Student: How does a binder hold a surface crowded with lysines and arginines, with nonpolar side chains scattered among them? That is the problem this site poses for a nanobody. The target is a putative Se/S carrier protein-like domain-containing protein from Eubacteriales.

Target: MKNYYILFANYTEGLLLHDLLKANGHKARISPTPRTIQGSVPCGMSLLVKEEDIEGVKACIEENKAVYHDIVETECLIKSDRNKFC

Starting nanobody: QVQLVESGGGLVQAGGSLRLSCAASGRISSDNDMAWFRQAPGKEREFVAAVFSNGDTLYADSVKGRFTISRDNAKNTVFLQMNSLKPEDTAVYYCAADRDGYISIYYDEYDYWGQGTQVTVSS

Structure prediction before any mutation:
Amino acid sequence: MKNYYILFANYTEGLLLHDLLKANGHKARISPTPRTIQGSVPCGMSLLVKEEDIEGVKACIEENKAVYHDIVETECLIKSDRNKFC
Amino acid sequence: QVQLVESGGGLVQAGGSLRLSCAASGRISSDNDMAWFRQAPGKEREFVAAVFSNGDTLYADSVKGRFTISRDNAKNTVFLQMNSLKPEDTAVYYCAADRDGYISIYYDEYDYWGQGTQVTVSS
């Protein structure tokens, strides 16, 4: 089962997208970003989206031109070694 | 089996303090992120605060600077220290957990709830 982390340049972008997704009926969770997928992104805040929801989430992002940095696919949920919020 | 049990509520005068506890038992692990919500009469449950297993915290704007959330992973317990209490803080306070142990600011995305503890702030 695949999971998707949506990464952001800052905390505000993450909270804005979370509200937009909820308003459009899409499920996402707030998580500190796992260190292994954060790369060079300065903010350690991410939204976690499950495989079954990701296509609807991507469509919502495109339709509303929501701001985000990247979407990273993972094979499992990652709870350890998460970076602090920015 | 998952149980969440809140305690520490009571009656307090405005400007006072209370400390709430949420004891988690059963299948909830120390790597679960945990949240507090509250519900005033006639209103929906609203997000108050969250604590993440990595030590991060998140607060609703209405409580920022007055409330502090913390956790004791050894005891699998989450705390909410409430200072400078106001009459509008009067509510039943609930701790909540998601099945996968993640956070949302929306109450309808949680699977497990405690029974609640009443906090009443008199003017």

Tutor: Charged groups give up water on binding and need partners in return, while nonpolar ones need a close fit. Every structure and outcome here is a computed prediction about the interface, not a measurement. Numbering runs sequentially along each chain, without an antibody scheme.

Student: Do the binder mutations N54D and Y106H together push predicted affinity up or down?

Tutor: Far down. In CDR2, Asn54 rests against the target's Pro32 and hydrogen-bonds with its backbone from Arg82 to Lys84. In CDR3, Tyr106 lies against the target's helix. The variant has no reliable pose, and this round cannot separate the two mutations.

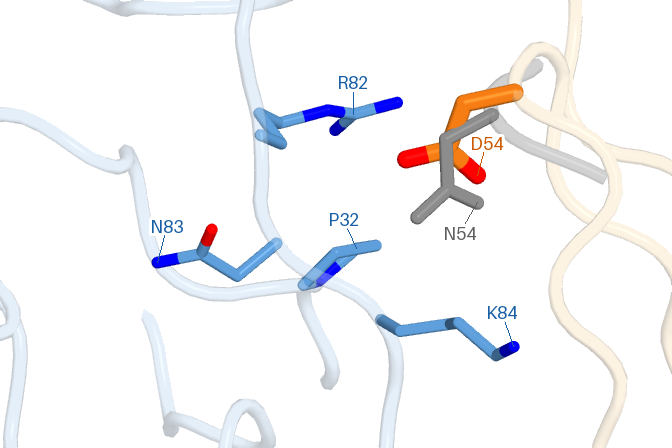
N54D near the target's Pro32, Arg82, Asn83 and Lys84, with the old side chain gray, the new one orange and target residues blue. Only one of the repeated predictions is pictured each time, with dashes for its possible hydrogen bonds; the text goes by what most predictions agree on, which may be fewer bonds.

Student: How would you characterise the impact of Y106H alone on the modelled bound state?

Tutor: It is essentially unaltered, so the starting design remains the incumbent. Like tyrosine, histidine lies against the target's His18 and Lys22 and hydrogen-bonds to Asp19. Either polar ring seems adequate, which casts suspicion on N54D in the previous round.

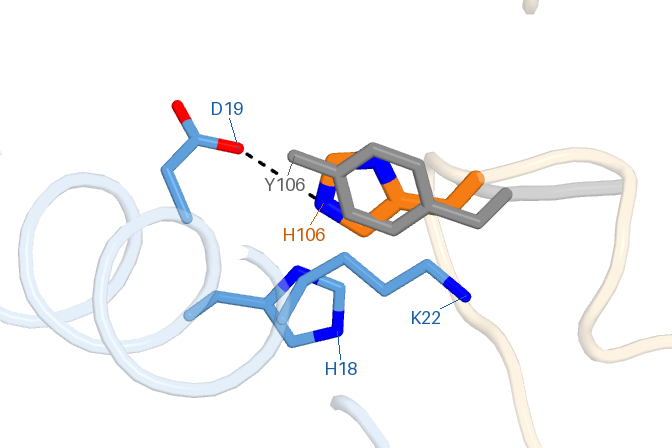
Y106H beside the target's His18, Asp19 and Lys22.

Student: Would D56L tighten or loosen the predicted grip?

Tutor: Loosen it greatly. The binder's Asp56 touches the target's Lys84 and Phe85 and hydrogen-bonds to the Phe85 backbone. Leucine's side chain can neither make that bond nor offset nearby positive charge, which may explain why no dependable pose emerges.

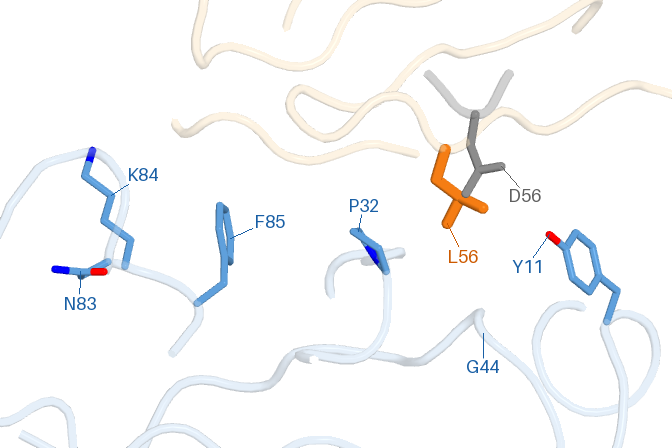
D56L with the target's Pro32, Lys84 and Phe85.

Student: Label N54D with D56L as a predicted gain, loss or neutral.

Tutor: A large gain, and the new incumbent. Asp54 forms a salt bridge with the target's Arg82, which gives up its bonds to the binder's Asp33 and Ser53. Leu56 settles against the target's Pro32, Arg82 and Lys84, and the binder's Leu58 gains contact with Ile30 and Phe85 opposite.

Each mutation fares badly in earlier rounds, so they appear to depend on each other. Perhaps this loop needs one acid: N54D without D56L crowds two together, while D56L alone leaves neither.

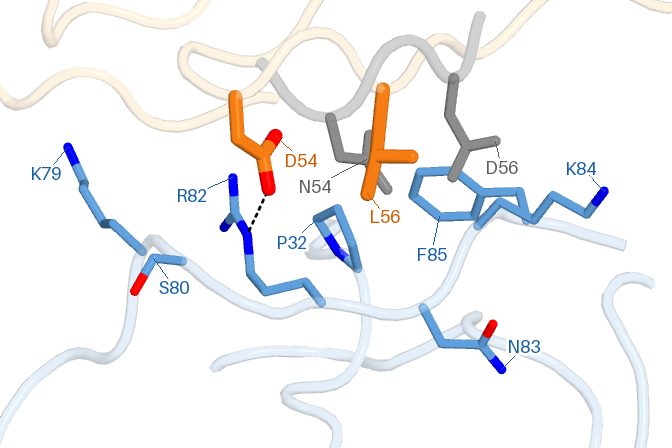
N54D and D56L among the target's Pro32, Arg82, Lys84 and Phe85.

Student: How should D54E with S104T rank against the incumbent in predicted binding?

Tutor: Far below it, with no trustworthy pose. Glutamate keeps the charge but is longer, possibly misplacing it relative to the target's Arg82. Threonine adds a methyl where Ser104 only grazes the target's His18 and Arg29. Either could be responsible.

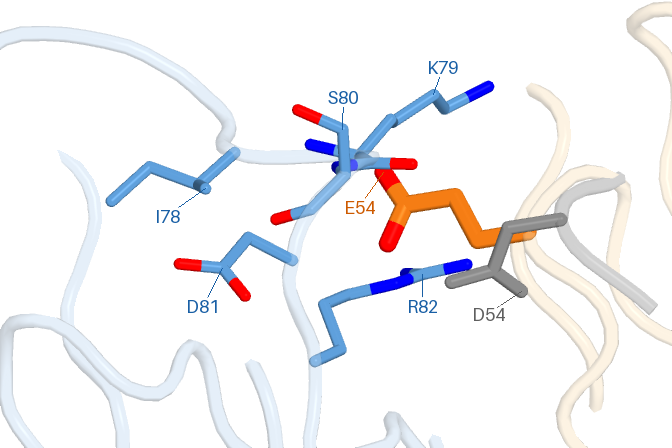
D54E overlaid on the earlier design's pose, near the target's Lys79, Asp81 and Arg82.

Student: Do D54W and Y102W move expected affinity up or down?

Tutor: Sharply down. Tryptophan at 54 cannot form the salt bridge to the target's Arg82. At 102 it enlarges a ring already lying against the target's Arg29, Leu48, Lys50 and Leu77. Lost charge and crowding are both plausible, but there is no credible pose to inspect.

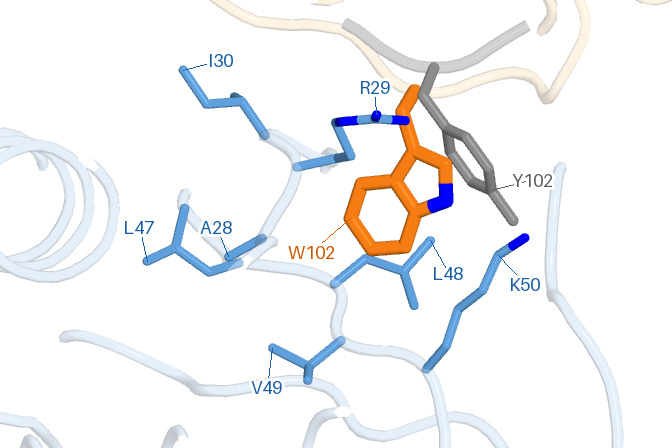
Y102W overlaid on the earlier design's pose, by the target's Arg29, Leu48 and Lys50.

Student: What do L56S and I105F do to the modelled bound state?

Tutor: They strongly destabilise it. Ser56 touches the target's Pro32 and Phe85 but lacks leucine's contacts with Arg82 and Lys84. Where Ile105 only skims the target, Phe105 reaches its Tyr11, Leu15, His18, Ile30 and Met45. That extra contact does not rescue the pair, though the ring itself may not be at fault.

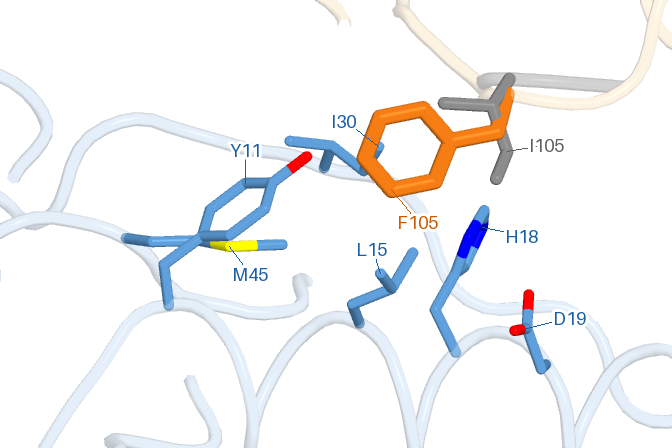
I105F among the target's Tyr11, Leu15, His18, Ile30 and Met45.

Student: Would F52V with D54S tighten or loosen the computed grip?

Tutor: Loosen it considerably, leaving no convincing pose. The binder's Phe52 covers the target's Pro32 and Phe85, and valine probably falls short of them. Serine also gives up the charge that pairs with the target's Arg82. Their separate costs are unknown.

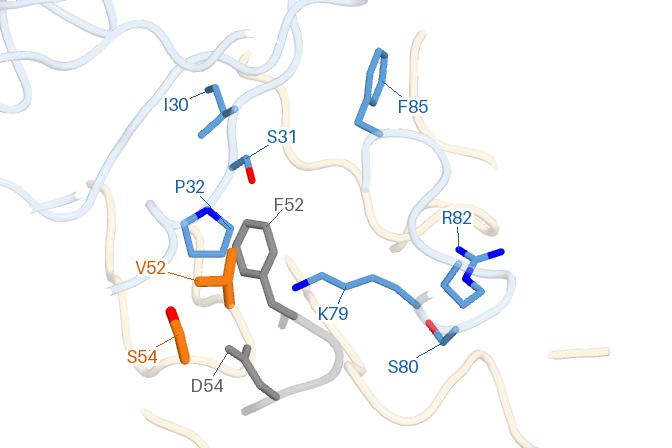
F52V and D54S near the target's Pro32, Arg82 and Phe85.

Student: Is S53F with I105L a predicted gain, loss or neutral?

Tutor: A large loss. Ser53 sits at the fringe of the target's Lys79 and Arg82, whereas Phe53 meets Arg29. Leu105 touches the target's His18 and Ile30, and its backbone bonds to His18. The whole pose shifts, so these contacts may come at the expense of the overall fit.

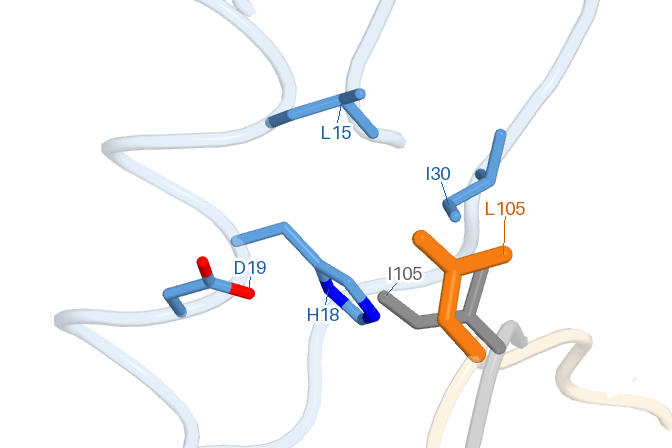
I105L beside the target's Leu15, His18 and Ile30.

Student: Where should Y102G rank against the incumbent in predicted binding?

Tutor: Above it, so the mutation is carried forward. The ring's contacts with the target's Arg29, Leu48, Lys50 and Leu77 disappear, but Gly102 bonds to Arg29 through its backbone. The binder's Ile103 now nestles against the target's Ile30, and Phe52 against its Ser31. I infer that a small, flexible residue lets CDR3 seat better, consistent with the poor showing of the variant containing tryptophan here.

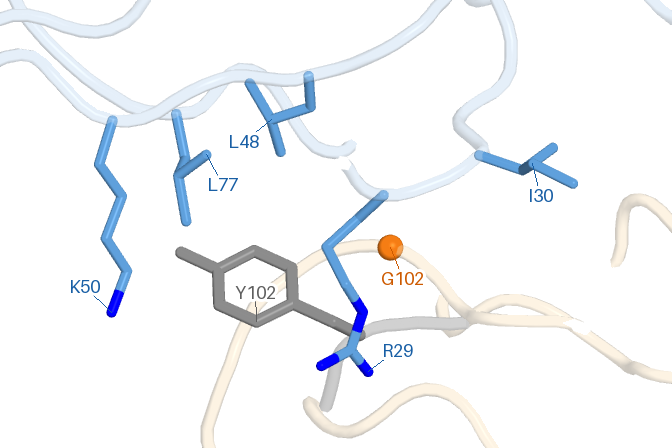
Y102G with the target's Arg29, Ile30, Leu48 and Lys50.

Student: Do D31L and D100Q push predicted affinity up or down?

Tutor: Far down. In CDR1, the backbone of Asp31 bonds to the target's Lys79, while Leu31 makes no lasting contact. Gln100 still touches the target's Arg29 and Lys50, but without aspartate's salt bridges. The binder's Glu109 pairs with Arg29, and Gly102 loses its bond there. Removing two acids from a binder facing so many bases is a likely cause.

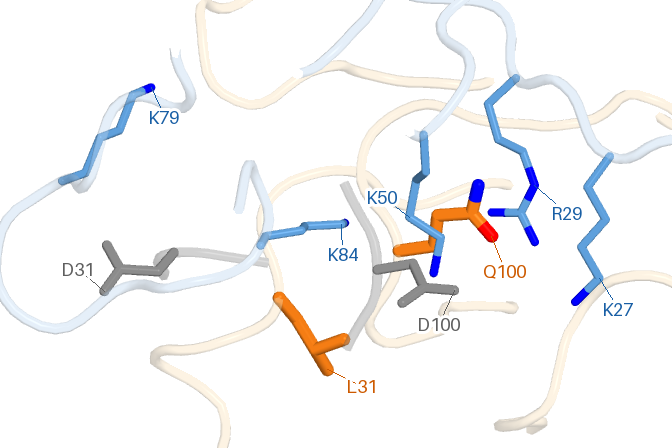
D31L and D100Q with the target's Arg29, Lys50 and Lys79.

Student: How does E109A affect the modelled bound state?

Tutor: It destabilises it severely, and no reliable pose remains. The binder's Glu109 forms a salt bridge with the target's Lys22, which alanine cannot do. As a lone mutation, this is good evidence that glutamate matters here, probably through its charge.

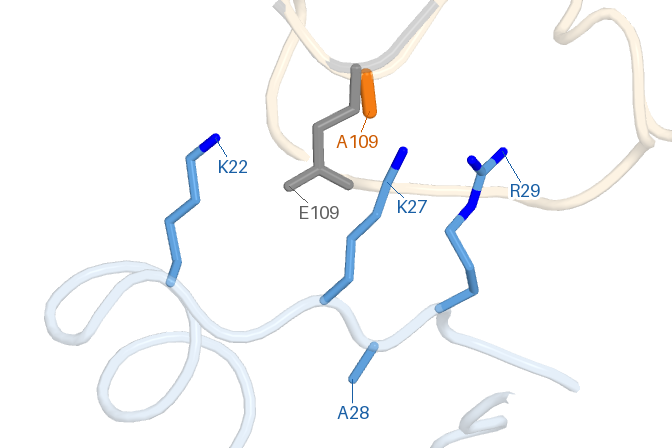
E109A overlaid on the earlier design's pose, near the target's Lys22, Lys27 and Arg29.

Student: Would R99E with Y106H tighten or loosen the expected grip?

Tutor: Tighten it, and both join the incumbent. Neither arginine nor glutamate at 99 contacts the target steadily, and His106 repeats tyrosine's contacts. Elsewhere, the binder's Asp100 gains a salt bridge to the target's Lys27, Ser104 bonds to its His18, and Asp54 touches its Lys79. Since Y106H is neutral earlier, I suspect the charge reversal helps from a distance, but R99E is not tested alone.

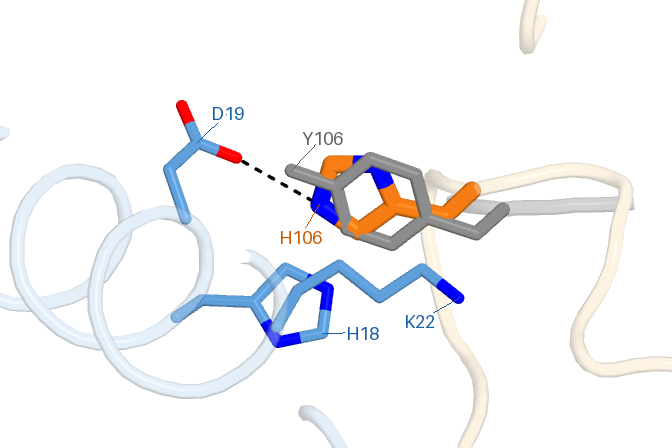
Y106H against the target's His18, Asp19 and Lys22.

Student: Label D31V with S104D as a predicted gain, loss or neutral.

Tutor: A heavy loss, without a dependable pose. Valine replaces the acid whose backbone bonds to the target's Lys79. Aspartate replaces the hydroxyl bonded to the target's His18, and might be repelled by its neighbour Asp19. The blame cannot be divided.

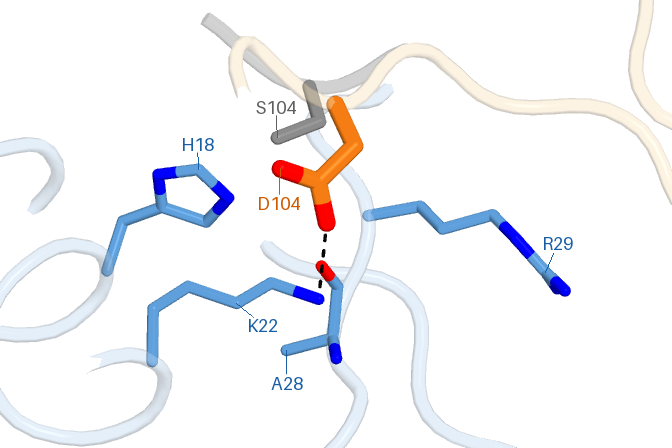
S104D near the target's His18, Lys22 and Arg29.

Student: How should D54I rank against the incumbent in modelled binding?

Tutor: Far below it. Isoleucine touches the target's Pro32, but the salt bridge to Arg82 and the contact with Lys79 are gone. The binder's Ser104 and Ile105 also lose their bonds to the target's His18. This mutation isolates position 54, and suggests that the aspartate helps seat the whole interface.

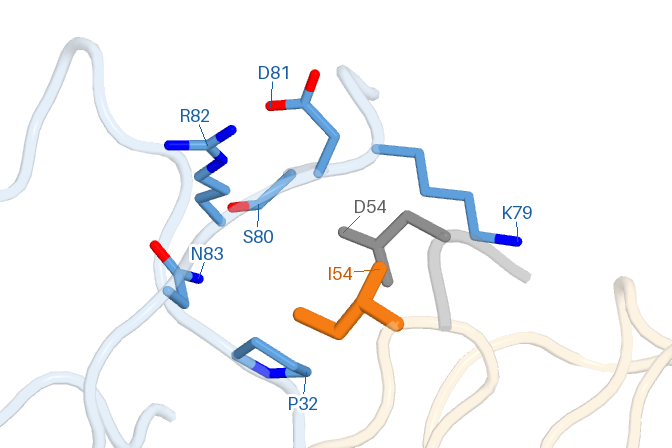
D54I with the target's Pro32, Lys79 and Arg82.

Student: Does Y110E send predicted affinity up or down?

Tutor: Steeply down. Tyr110 only brushes the target's Arg29, while Glu110 gains a salt bridge to Lys27. Yet the binder's Phe52, Asp54 and Leu56 lose contact with the target's Ser31, Lys79 and Arg82, respectively. The tyrosine may support the binder's own shape, though the contacts do not explain this distant effect.

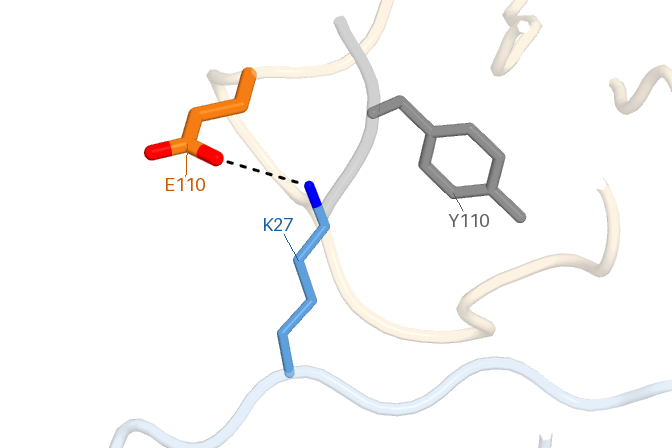
Y110E near the target's Lys27, with the old binder overlaid on the new pose.

Student: How would you characterise the impact of G101R with D108G on the modelled bound state?

Tutor: It is greatly destabilised. Gly101 hardly meets the target, whereas Arg101 lies against its Leu77 and Lys79, bringing positive charges together. Gly108 gives up aspartate's salt bridge to the target's Lys22, and the binder's Asp31 and Asp54 lose hold of Lys79. Glu109 gains bonds to the target's Arg29, evidently too little to offset what looks like a poorer charge match.

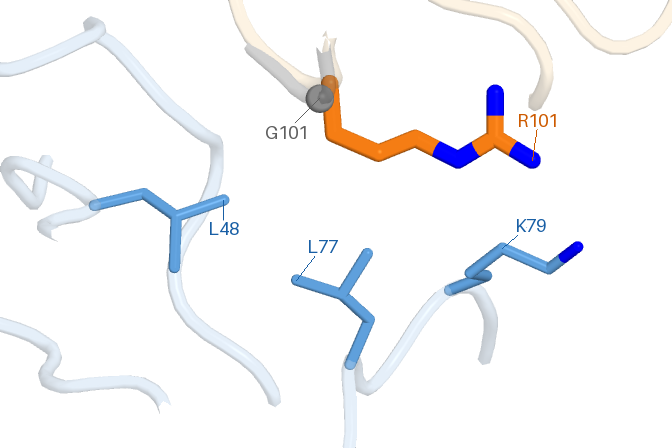
G101R beside the target's Leu48, Leu77 and Lys79.

Student: Which design comes out best overall?

Tutor: The one carrying N54D, D56L, R99E, Y102G and Y106H. It is predicted to bind far better than the start, with a confidently modelled interface.

Final nanobody: QVQLVESGGGLVQAGGSLRLSCAASGRISSDNDMAWFRQAPGKEREFVAAVFSDGLTLYADSVKGRFTISRDNAKNTVFLQMNSLKPEDTAVYYCAADEDGGISIHYDEYDYWGQGTQVTVSS

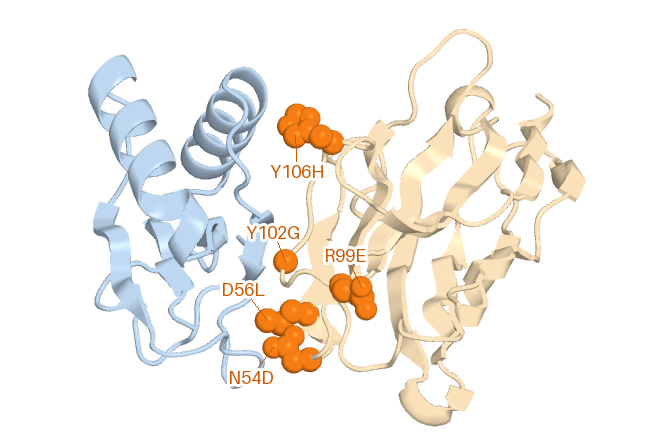
The final complex, with the target pale blue, the binder pale orange and side chains that differ from the start as orange spheres.

Student: So what does this target want from a binder?

Tutor: The predictions favor well-placed acids: the binder's Asp54 facing the target's Arg82, Asp98 and Asp100 facing its Arg29, Lys27 and Lys50 cluster, and Asp108 and Glu109 by its Lys22. Single mutations support Asp54 and Glu109 most directly.

They also favor nonpolar Phe52, Leu56 and Leu58 over the target's Ile30, Pro32 and Phe85, with Leu56 and Asp54 adopted together. Glycine suits binder position 102, beside the backbone pairing of Ile103 with the target's Ile30. Against the target's helix, the preferred designs keep Ser104 and either histidine or tyrosine at 106.

They disfavor stripping interface acids, placing acids at both 54 and 56, and probably adding positive charge near the target's Lys79. As Y110E shows, even a new salt bridge can be a poor trade when contacts elsewhere come apart.